The target is the response regulator receiver protein from *Arcanobacterium haemolyticum*, possibly a single domain of it.

Target sequence: MDTTKKILVYSDNSDVRESVKRAVGRKVGHTSTPIEWVEGATPDGTILKIREAEEACEPFDLLILDAETPKLGGIGLGKMVRDEINEEIPYIVLIARPQDEWLARVARPEAILNYPTDLPQLTTSVESLIG

Starting binder sequence, a 64-residue minibinder: QSEDEKILEALIERLISLMENGDDEETIRKVYKVIKTFPVIIKRKRIRRRRKRKKKKKHKKHNN

Predicted complex (target, then binder):
Amino acid sequence: MDTTKKILVYSDNSDVRESVKRAVGRKVGHTSTPIEWVEGATPDGTILKIREAEEACEPFDLLILDAETPKLGGIGLGKMVRDEINEEIPYIVLIARPQDEWLARVARPEAILNYPTDLPQLTTSVESLIG
Amino acid sequence: QSEDEKILEALIERLISLMENGDDEETIRKVYKVIKTFPVIIKRKRIRRRRKRKKKKKHKKHNN
Repeated sequence: MDTTKKILVYSDNSDVRESVKRAVGRKVGHTSTPIEWVEGATPDGTILKIREAEEACEPFDLLILDAETPKLGGIGLGKMVRDEINEEIPYIVLIARPQDEWLARVARPEAILNYPTDLPQLTTSVESLIG
Repeated sequence: QSEDEKILEALIERLISLMENGDDEETIRKVYKVIKTFPVIIKRKRIRRRRKRKKKKKHKKHNN
């Protein structure tokens, strides 16, 4: 069977999570590869899901992380995952303010996109990273 | 000496500059949250430095 790609979208805001899933859709770009979406709304819940996927030997293929999430934003969460869980998982950071780009770069994400402005480009980034 | 220590030092210097230049509180808060993701051992060194600075200021206040 195909290699279903597992993508986690992290934001406390359900509108952000739904907009991301809608913008990317159920397949990787213009390929036939299906996407399994997993949502994370809180830092601890999201970290648990990522660790459980590691323990099951089915790591996420991509993380899409909202920098605006309270307590632990997407920049910090991405850094923690790379440092403590799995350094191989690519991730995209969504920023609300262009002036936060320099800080997002500290986490060394594969891409930094402005939300919601860059949503049309999101599927291209996803296909480039995991397609 | 580690790459993480170099990055943390640069972030702290940037944070101090942001505070001195009166940059917005949102930026300062976000920088601080990223700093908090660094290892506990490095955070403990920073807390000890702040305690020394606070103790030094308190000592000057008593001597006034």

The structures and binding effects described here are plausible, but all of them are computed predictions, not measurements.

### Asp4→Asn + Lys30→Arg

True or false: the Asp4→Asn + Lys30→Arg mutant is predicted to bind the target less tightly than the starting design does. False; it is predicted to bind more tightly, and both changes carry forward. On the binder's helix 1, Asp4 sits near the target's Asp83, a like charge; Asn4 instead hydrogen-bonds to Lys79 and Asp83. On helix 2, Arg30 keeps Lys30's salt bridges with the target's Glu68 and Asp100 and also packs against Arg97. Removing the negative charge beside Asp83 probably helps, though the two changes are not separated.

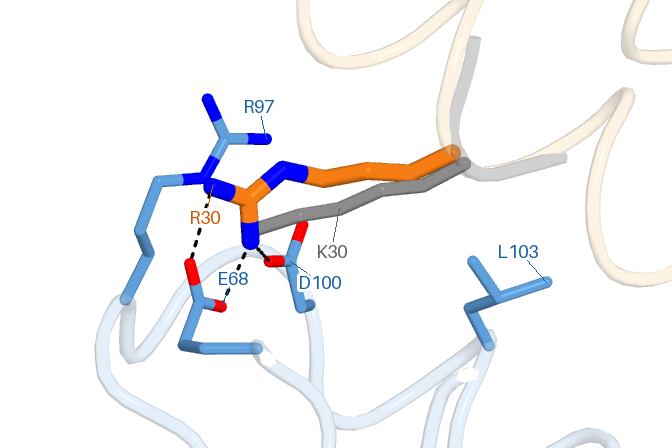
Lys30→Arg in the binder, old side chain gray and new one orange, with the target's Glu68, Arg97, Asp100 and Leu103 in blue. These views use one predicted model apiece and draw its polar contacts as dashes; the discussion ignores those that don't recur across predictions.

### Ile7→Val + Glu26→Arg + Thr37→Val

Is Ile7→Val + Glu26→Arg + Thr37→Val deleterious to binding of the target? No; it is predicted to be advantageous, and this mutant becomes the incumbent. Val7, on helix 1, touches the target's Val106 more lightly than Ile7 did. On helix 2, Arg26 makes only slight contact with Arg97, as Glu26 did, while Val37 keeps Thr37's contact with Gly76 and adds Met80. A likely contributor is the nonpolar Val37 meeting the nonpolar Met80.

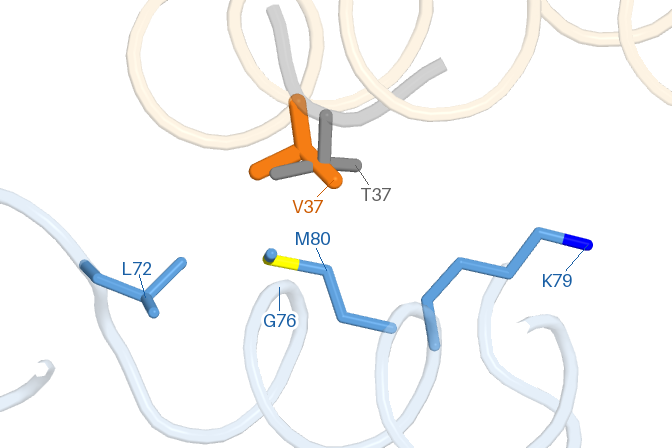
Thr37→Val in the binder, with the target's Leu72, Gly76, Lys79 and Met80.

### Arg30→Lys + Lys33→Arg + Val37→Thr

Does Arg30→Lys + Lys33→Arg + Val37→Thr make this a weaker binder of the target? Yes, much weaker by prediction, so the incumbent stays. All three sit on helix 2, and two of them restore starting residues. Lys30 keeps the salt bridges to the target's Glu68 and Asp100 but no longer packs on Arg97. Thr37 loses Met80. Arg33 gives up Lys33's hydrogen bonds to the backbone of Ala67 and Thr69, and only grazes Lys71. Losing those bonds may matter most, but the trio cannot prove it.

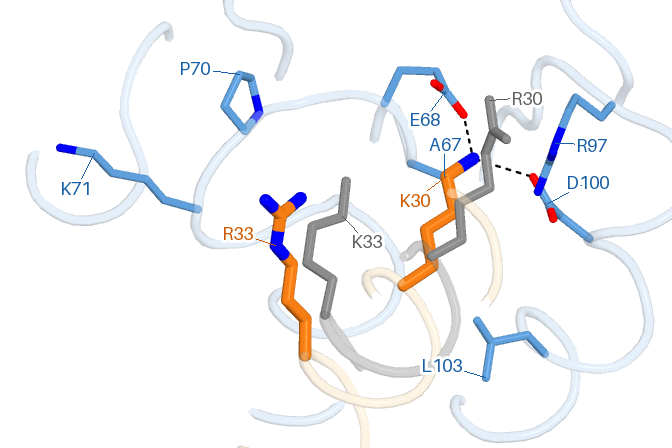
Arg30→Lys and Lys33→Arg in the binder, with the target's Ala67, Glu68, Pro70, Lys71, Arg97, Asp100 and Leu103.

### Asn4→Asp + Arg14→Leu + Val40→His

How would you describe the impact of Asn4→Asp + Arg14→Leu + Val40→His on binding? Strongly negative, most likely, and none of it is kept. In the incumbent, Asn4 hydrogen-bonds to the target's Lys79 and Asp83, Arg14 packs on Trp102, both from helix 1, and Val40 on helix 2 lightly touches Glu84. The mutant has no reliable predicted placement, so its new contacts cannot be read. Asp4 would bring back a negative charge near Asp83, one possible cause.

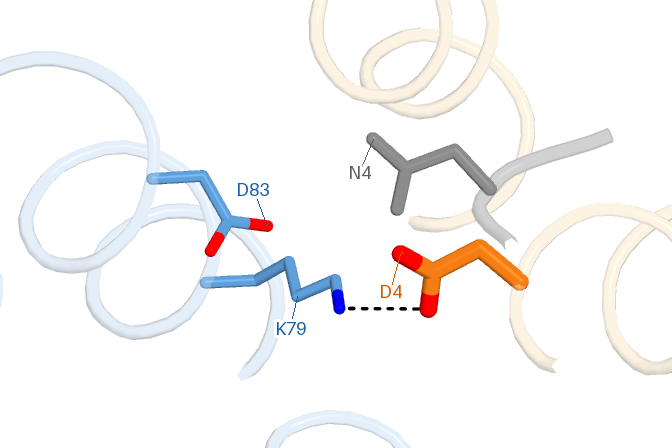
Asn4→Asp in the binder, with the target's Lys79 and Asp83.

### Glu3→Lys + Arg14→Thr + Val31→Ile

True or false: the Glu3→Lys + Arg14→Thr + Val31→Ile mutant is predicted to bind less tightly than the incumbent does. True, it is predicted to bind far less tightly, and the incumbent stands. Glu3, on helix 1, forms a salt bridge with the target's Arg108; Arg14 packs on Trp102; Val31, on helix 2, packs on Trp102 and Leu103. Again the model cannot settle where the mutant sits. Lys3 would set positive charge against Arg108, which plausibly hurts.

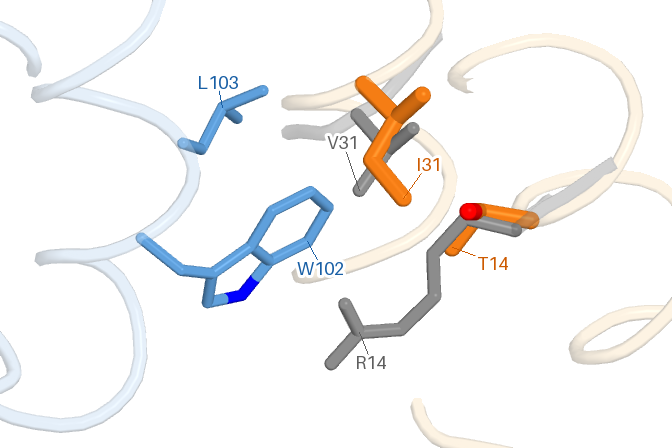
Val31→Ile and Arg14→Thr in the binder, with the target's Trp102 and Leu103.

### Val7→Ala + Arg26→Tyr + Val34→Leu

Is Val7→Ala + Arg26→Tyr + Val34→Leu deleterious to binding of the target? Yes, severely deleterious by prediction, and the incumbent is unchanged. Some contacts actually grow: on helix 2, Tyr26 hydrogen-bonds to the target's Glu68 and packs on Arg97, and Leu34 keeps Ile75 and Leu103 while adding Val106. But Ala7, on helix 1, loses its steady touch on Val106, and the unchanged Lys33 loses its hydrogen bonds to the backbone of Ala67 and Thr69. Those lost polar contacts may outweigh the gains.

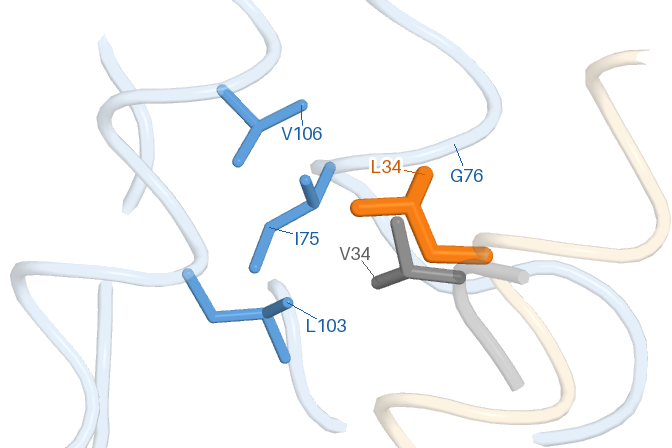
Val34→Leu in the binder, with the target's Ile75, Gly76, Leu103 and Val106.

### Leu11→Ala + Thr27→Ser + Phe38→Tyr

Does Leu11→Ala + Thr27→Ser + Phe38→Tyr make this a weaker binder of the target? Yes, far weaker in the prediction, so nothing carries forward. In the incumbent, Leu11 on helix 1 packs on the target's Val106, Thr27 on helix 2 hydrogen-bonds to Arg97, and Phe38 farther along helix 2 packs on Lys79 and Val106. No trustworthy arrangement emerges for the mutant. Ala11 is much smaller than Leu11 and probably fills less of the space beside Val106.

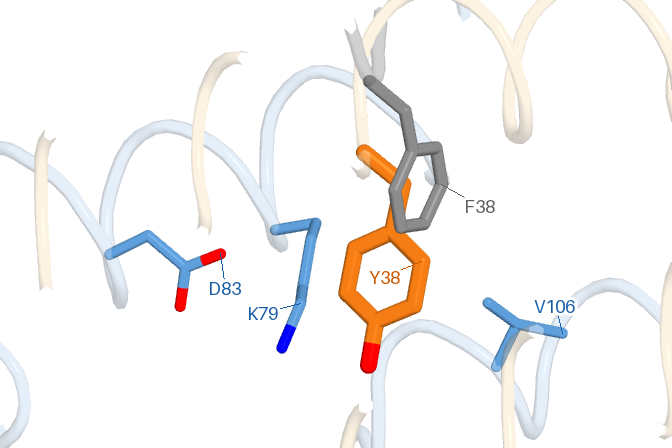
Phe38→Tyr in the binder, with the target's Lys79, Asp83 and Val106.

### Glu3→Lys + Val31→Thr + Val37→Tyr

How would you describe the impact of Glu3→Lys + Val31→Thr + Val37→Tyr on binding? Strongly negative, most likely; the incumbent remains. Lys3 again replaces the partner of the target's Arg108. On helix 2, Val31 had packed on Trp102 and Leu103, and Val37 on Gly76 and Met80. The mutant's placement is too uncertain to show what replaces these contacts. Thr31 is more polar than Val31, perhaps a poorer match for that nonpolar patch.

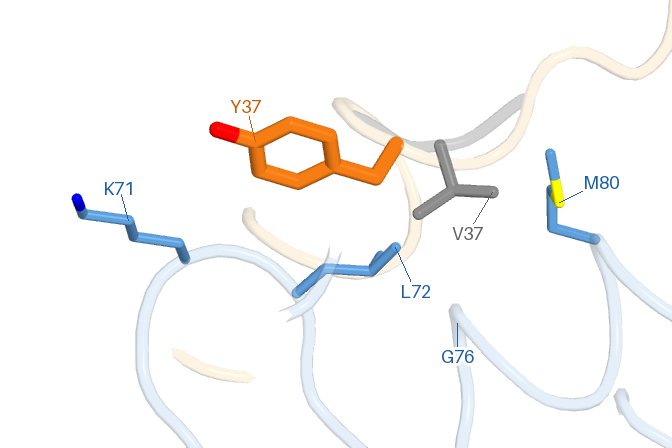
Val37→Tyr in the binder, with the target's Lys71, Leu72, Gly76 and Met80.

### Ser2→Thr + Met19→Ile + Thr27→Ser

True or false: the Ser2→Thr + Met19→Ile + Thr27→Ser mutant is predicted to bind less tightly than the incumbent does. False; it is predicted to bind more tightly, and all three changes are carried forward. Residue 2, in a loop, and residue 19, on helix 1, have no steady target contact before or after. Ser27, on helix 2, keeps Thr27's hydrogen bond to the target's Arg97, as might be expected since both side chains carry a hydroxyl. The contacts do not explain the gain.

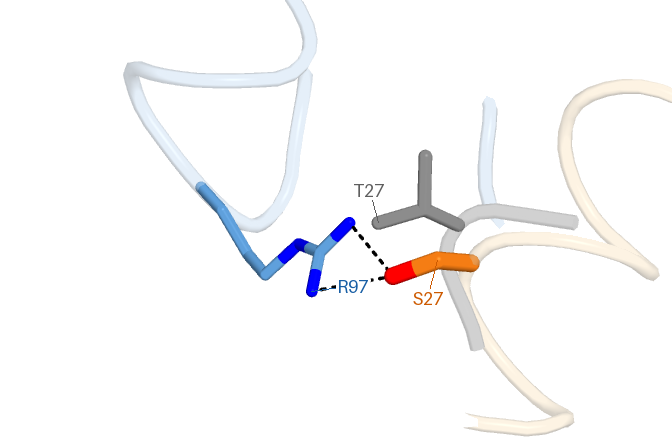
Thr27→Ser in the binder, with the target's Arg97.

### Ile41→Val + Arg44→Met

Is Ile41→Val + Arg44→Met deleterious to binding of the target? Yes, severely so by prediction, and the incumbent holds. Both residues lie on helix 2. Ile41 packs on the target's Lys79, Met80 and Asp83, and Arg44 forms a salt bridge with Glu84; neither replacement keeps a steady contact. Uncharged Met44 cannot pair with Glu84, which likely contributes. Elsewhere, Asn4 loses its hydrogen bond to Asp83.

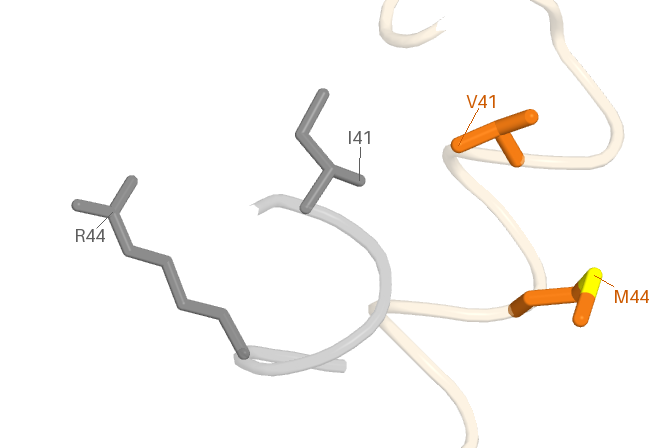
Ile41→Val and Arg44→Met, with the old binder laid onto the new pose; no target residue is close enough to be drawn.

### Glu9→Asp + Val40→Ile + Lys57→Ile

Does Glu9→Asp + Val40→Ile + Lys57→Ile make this a weaker binder of the target? No, predicted binding is about the same, and the incumbent is retained. Residue 9 on helix 1 and residue 57 on helix 2 have no steady target contact in either version. Ile40, on helix 2, still touches the target's Glu84 lightly and now brushes Met80. So small a shift at the interface fits a neutral result.

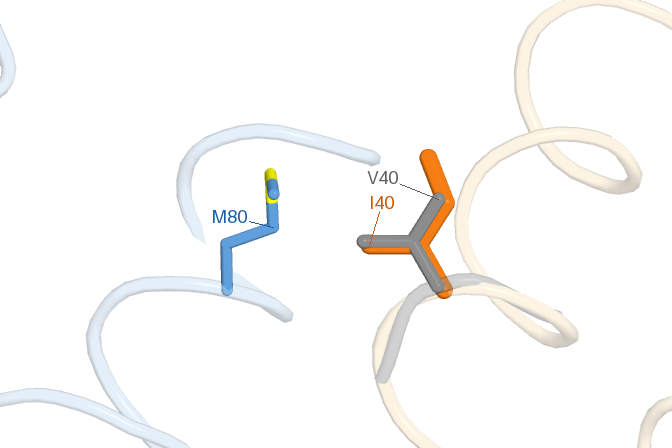
Val40→Ile in the binder, with the target's Met80.

### Leu11→Val + Ile41→Val

How would you describe the impact of Leu11→Val + Ile41→Val on binding? Negative, most likely, so neither change is kept. Leu11 packs on the target's Trp102 and Val106; Val11 holds only Val106. Val41 loses Ile41's contacts with Lys79, Met80 and Asp83. The whole binder also shifts, and Lys33 loses its hydrogen bonds to the backbone of Ala67 and Thr69. Both new side chains are smaller, which may leave the nonpolar surface less well covered.

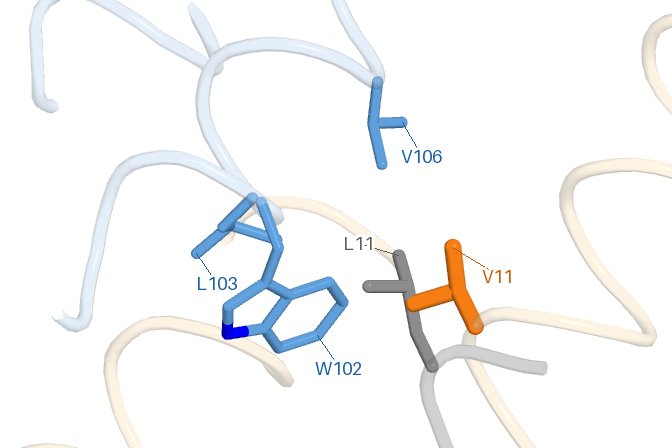
Leu11→Val in the binder, with the target's Trp102, Leu103 and Val106.

### Lys33→Glu + Ile41→Leu + Arg44→Ala

True or false: the Lys33→Glu + Ile41→Leu + Arg44→Ala mutant is predicted to bind less tightly than the incumbent does. True, it is predicted to bind less tightly, and the incumbent stays. All three changes are on helix 2. Leu41 keeps every contact of Ile41 and adds the target's Glu84. Glu33, however, loses the hydrogen bonds to the backbone of Ala67 and Thr69, and Ala44 loses the salt bridge with Glu84. The loss of two positive side chains probably costs more than Leu41 gains.

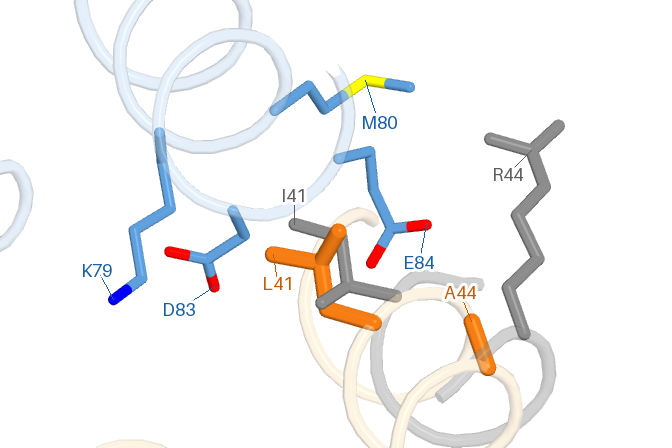
Ile41→Leu and Arg44→Ala in the binder, with the target's Lys79, Met80, Asp83 and Glu84.

### Arg30→Leu + Lys33→Glu + Lys61→Ser

Is Arg30→Leu + Lys33→Glu + Lys61→Ser deleterious to binding of the target? Yes, it is predicted to be deleterious, and the incumbent is kept. Leu30 still packs on the target's Asp100 but has no charge to replace Arg30's salt bridges with Glu68 and Asp100, a likely part of the cost. Glu33 loses Lys33's backbone-directed hydrogen bonds and its packing on Lys71. Arg26 gains a salt bridge with Glu68, evidently not enough to compensate. Residue 61, also on helix 2, has no steady contact either way.

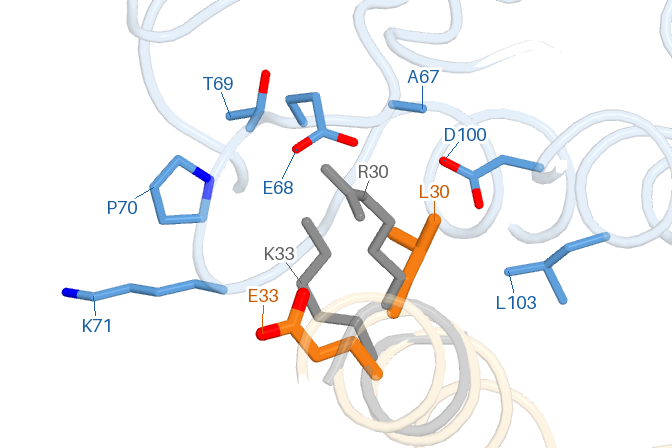
Arg30→Leu and Lys33→Glu in the binder, with the target's Ala67, Glu68, Thr69, Pro70, Lys71, Asp100 and Leu103.

### Leu11→Phe + Val34→Ala + Val37→Ile

Does Leu11→Phe + Val34→Ala + Val37→Ile make this a weaker binder of the target? Yes, far weaker by prediction, and the incumbent survives. Leu11 packs on the target's Trp102 and Val106, Val34 on Ile75 and Leu103, and Val37 on Gly76 and Met80. All the replacements are nonpolar too, so a change of size is the likelier problem, but the mutant's position is not predicted confidently enough to tell which one matters.

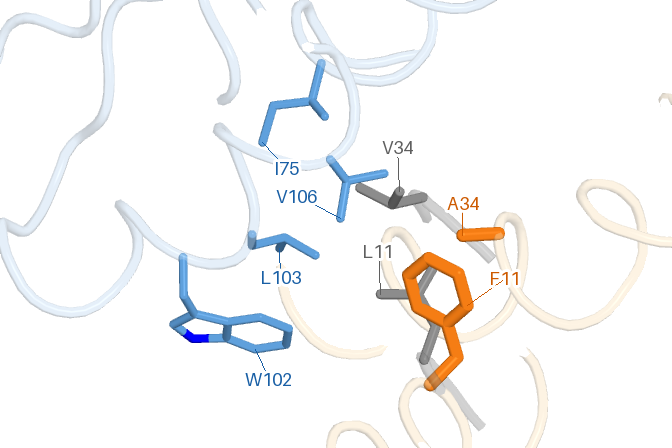
Leu11→Phe and Val34→Ala, with the variant laid onto the earlier design's pose, near the target's Ile75, Trp102, Leu103 and Val106.

### Glu3→Gln + Val34→Phe + Arg44→Ser

How would you describe the impact of Glu3→Gln + Val34→Phe + Arg44→Ser on binding? Strongly negative, most likely, so the incumbent is left as it was. Phe34 reaches more of the target than Val34 did, adding Gly76, Lys79, Val106 and Ala107 to Ile75 and Leu103. Yet the binder shifts, Gln3 loses the salt bridge with Arg108, and Ser44 loses the one with Glu84. Losing both charge pairs may outweigh the larger packing surface.

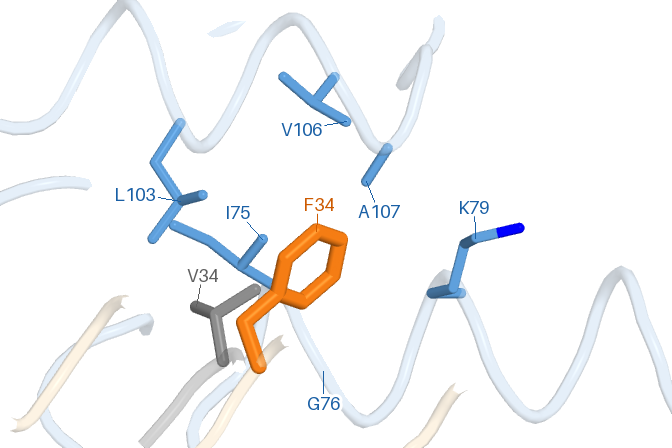
Val34→Phe in the binder, with the target's Ile75, Gly76, Lys79, Leu103, Val106 and Ala107.

### The best design

The overall best is the mutant that brought in Thr2, Ile19 and Ser27, on top of Asn4, Val7, Arg26, Arg30 and Val37. It is predicted to be far better than the starting design.

Final binder sequence: QTENEKVLEALIERLISLIENGDDERSIRRVYKVIKVFPVIIKRKRIRRRRKRKKKKKHKKHNN

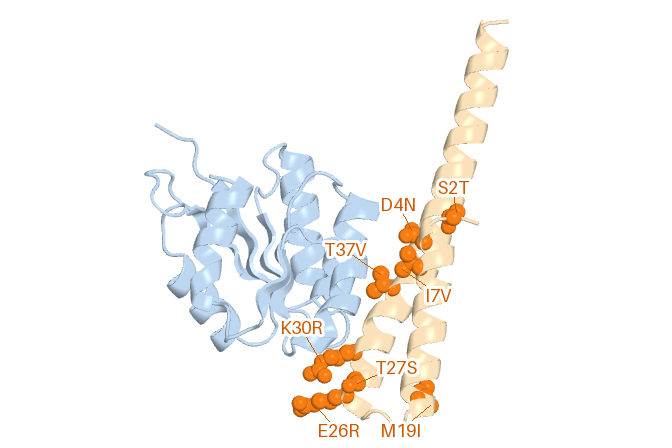
The whole final complex, target pale blue and binder pale orange, with the side chains that differ from the start shown as orange spheres.

### What this target wants from a binder

The predictions favor a nonpolar core framed by matched charges. In the core, Leu11 faces the target's Trp102 and Val106, Val31 faces Trp102, Val34 faces Ile75 and Leu103, Val37 faces Gly76 and Met80, Phe38 faces Lys79 and Val106, and Ile41 faces Lys79, Met80 and Asp83. Size seems to matter here: smaller or larger replacements at 11 and 34 appear only in losing mutants, and extra contact, as with Phe34, is no guarantee of a better prediction.

Around the core, the predictions favor negative Glu3 near Arg108, and positive Arg30 near Glu68 and Asp100 and Arg44 near Glu84. Lys33 suits the backbone of Ala67 and Thr69; Arg and Glu there both lose those hydrogen bonds. Neutral Asn4 looks preferable to Asp4 beside Asp83, and a small hydroxyl side chain at 27 keeps the bond to Arg97. Arg14, packed on Trp102, is also best left alone on present evidence.

What to avoid, then, is reversing or deleting these charges, or resizing the core. Position 40 tolerates Ile, and positions 9 and 57 seem free to vary. Because every mutant combines changes, these remain leanings about single positions, not proofs.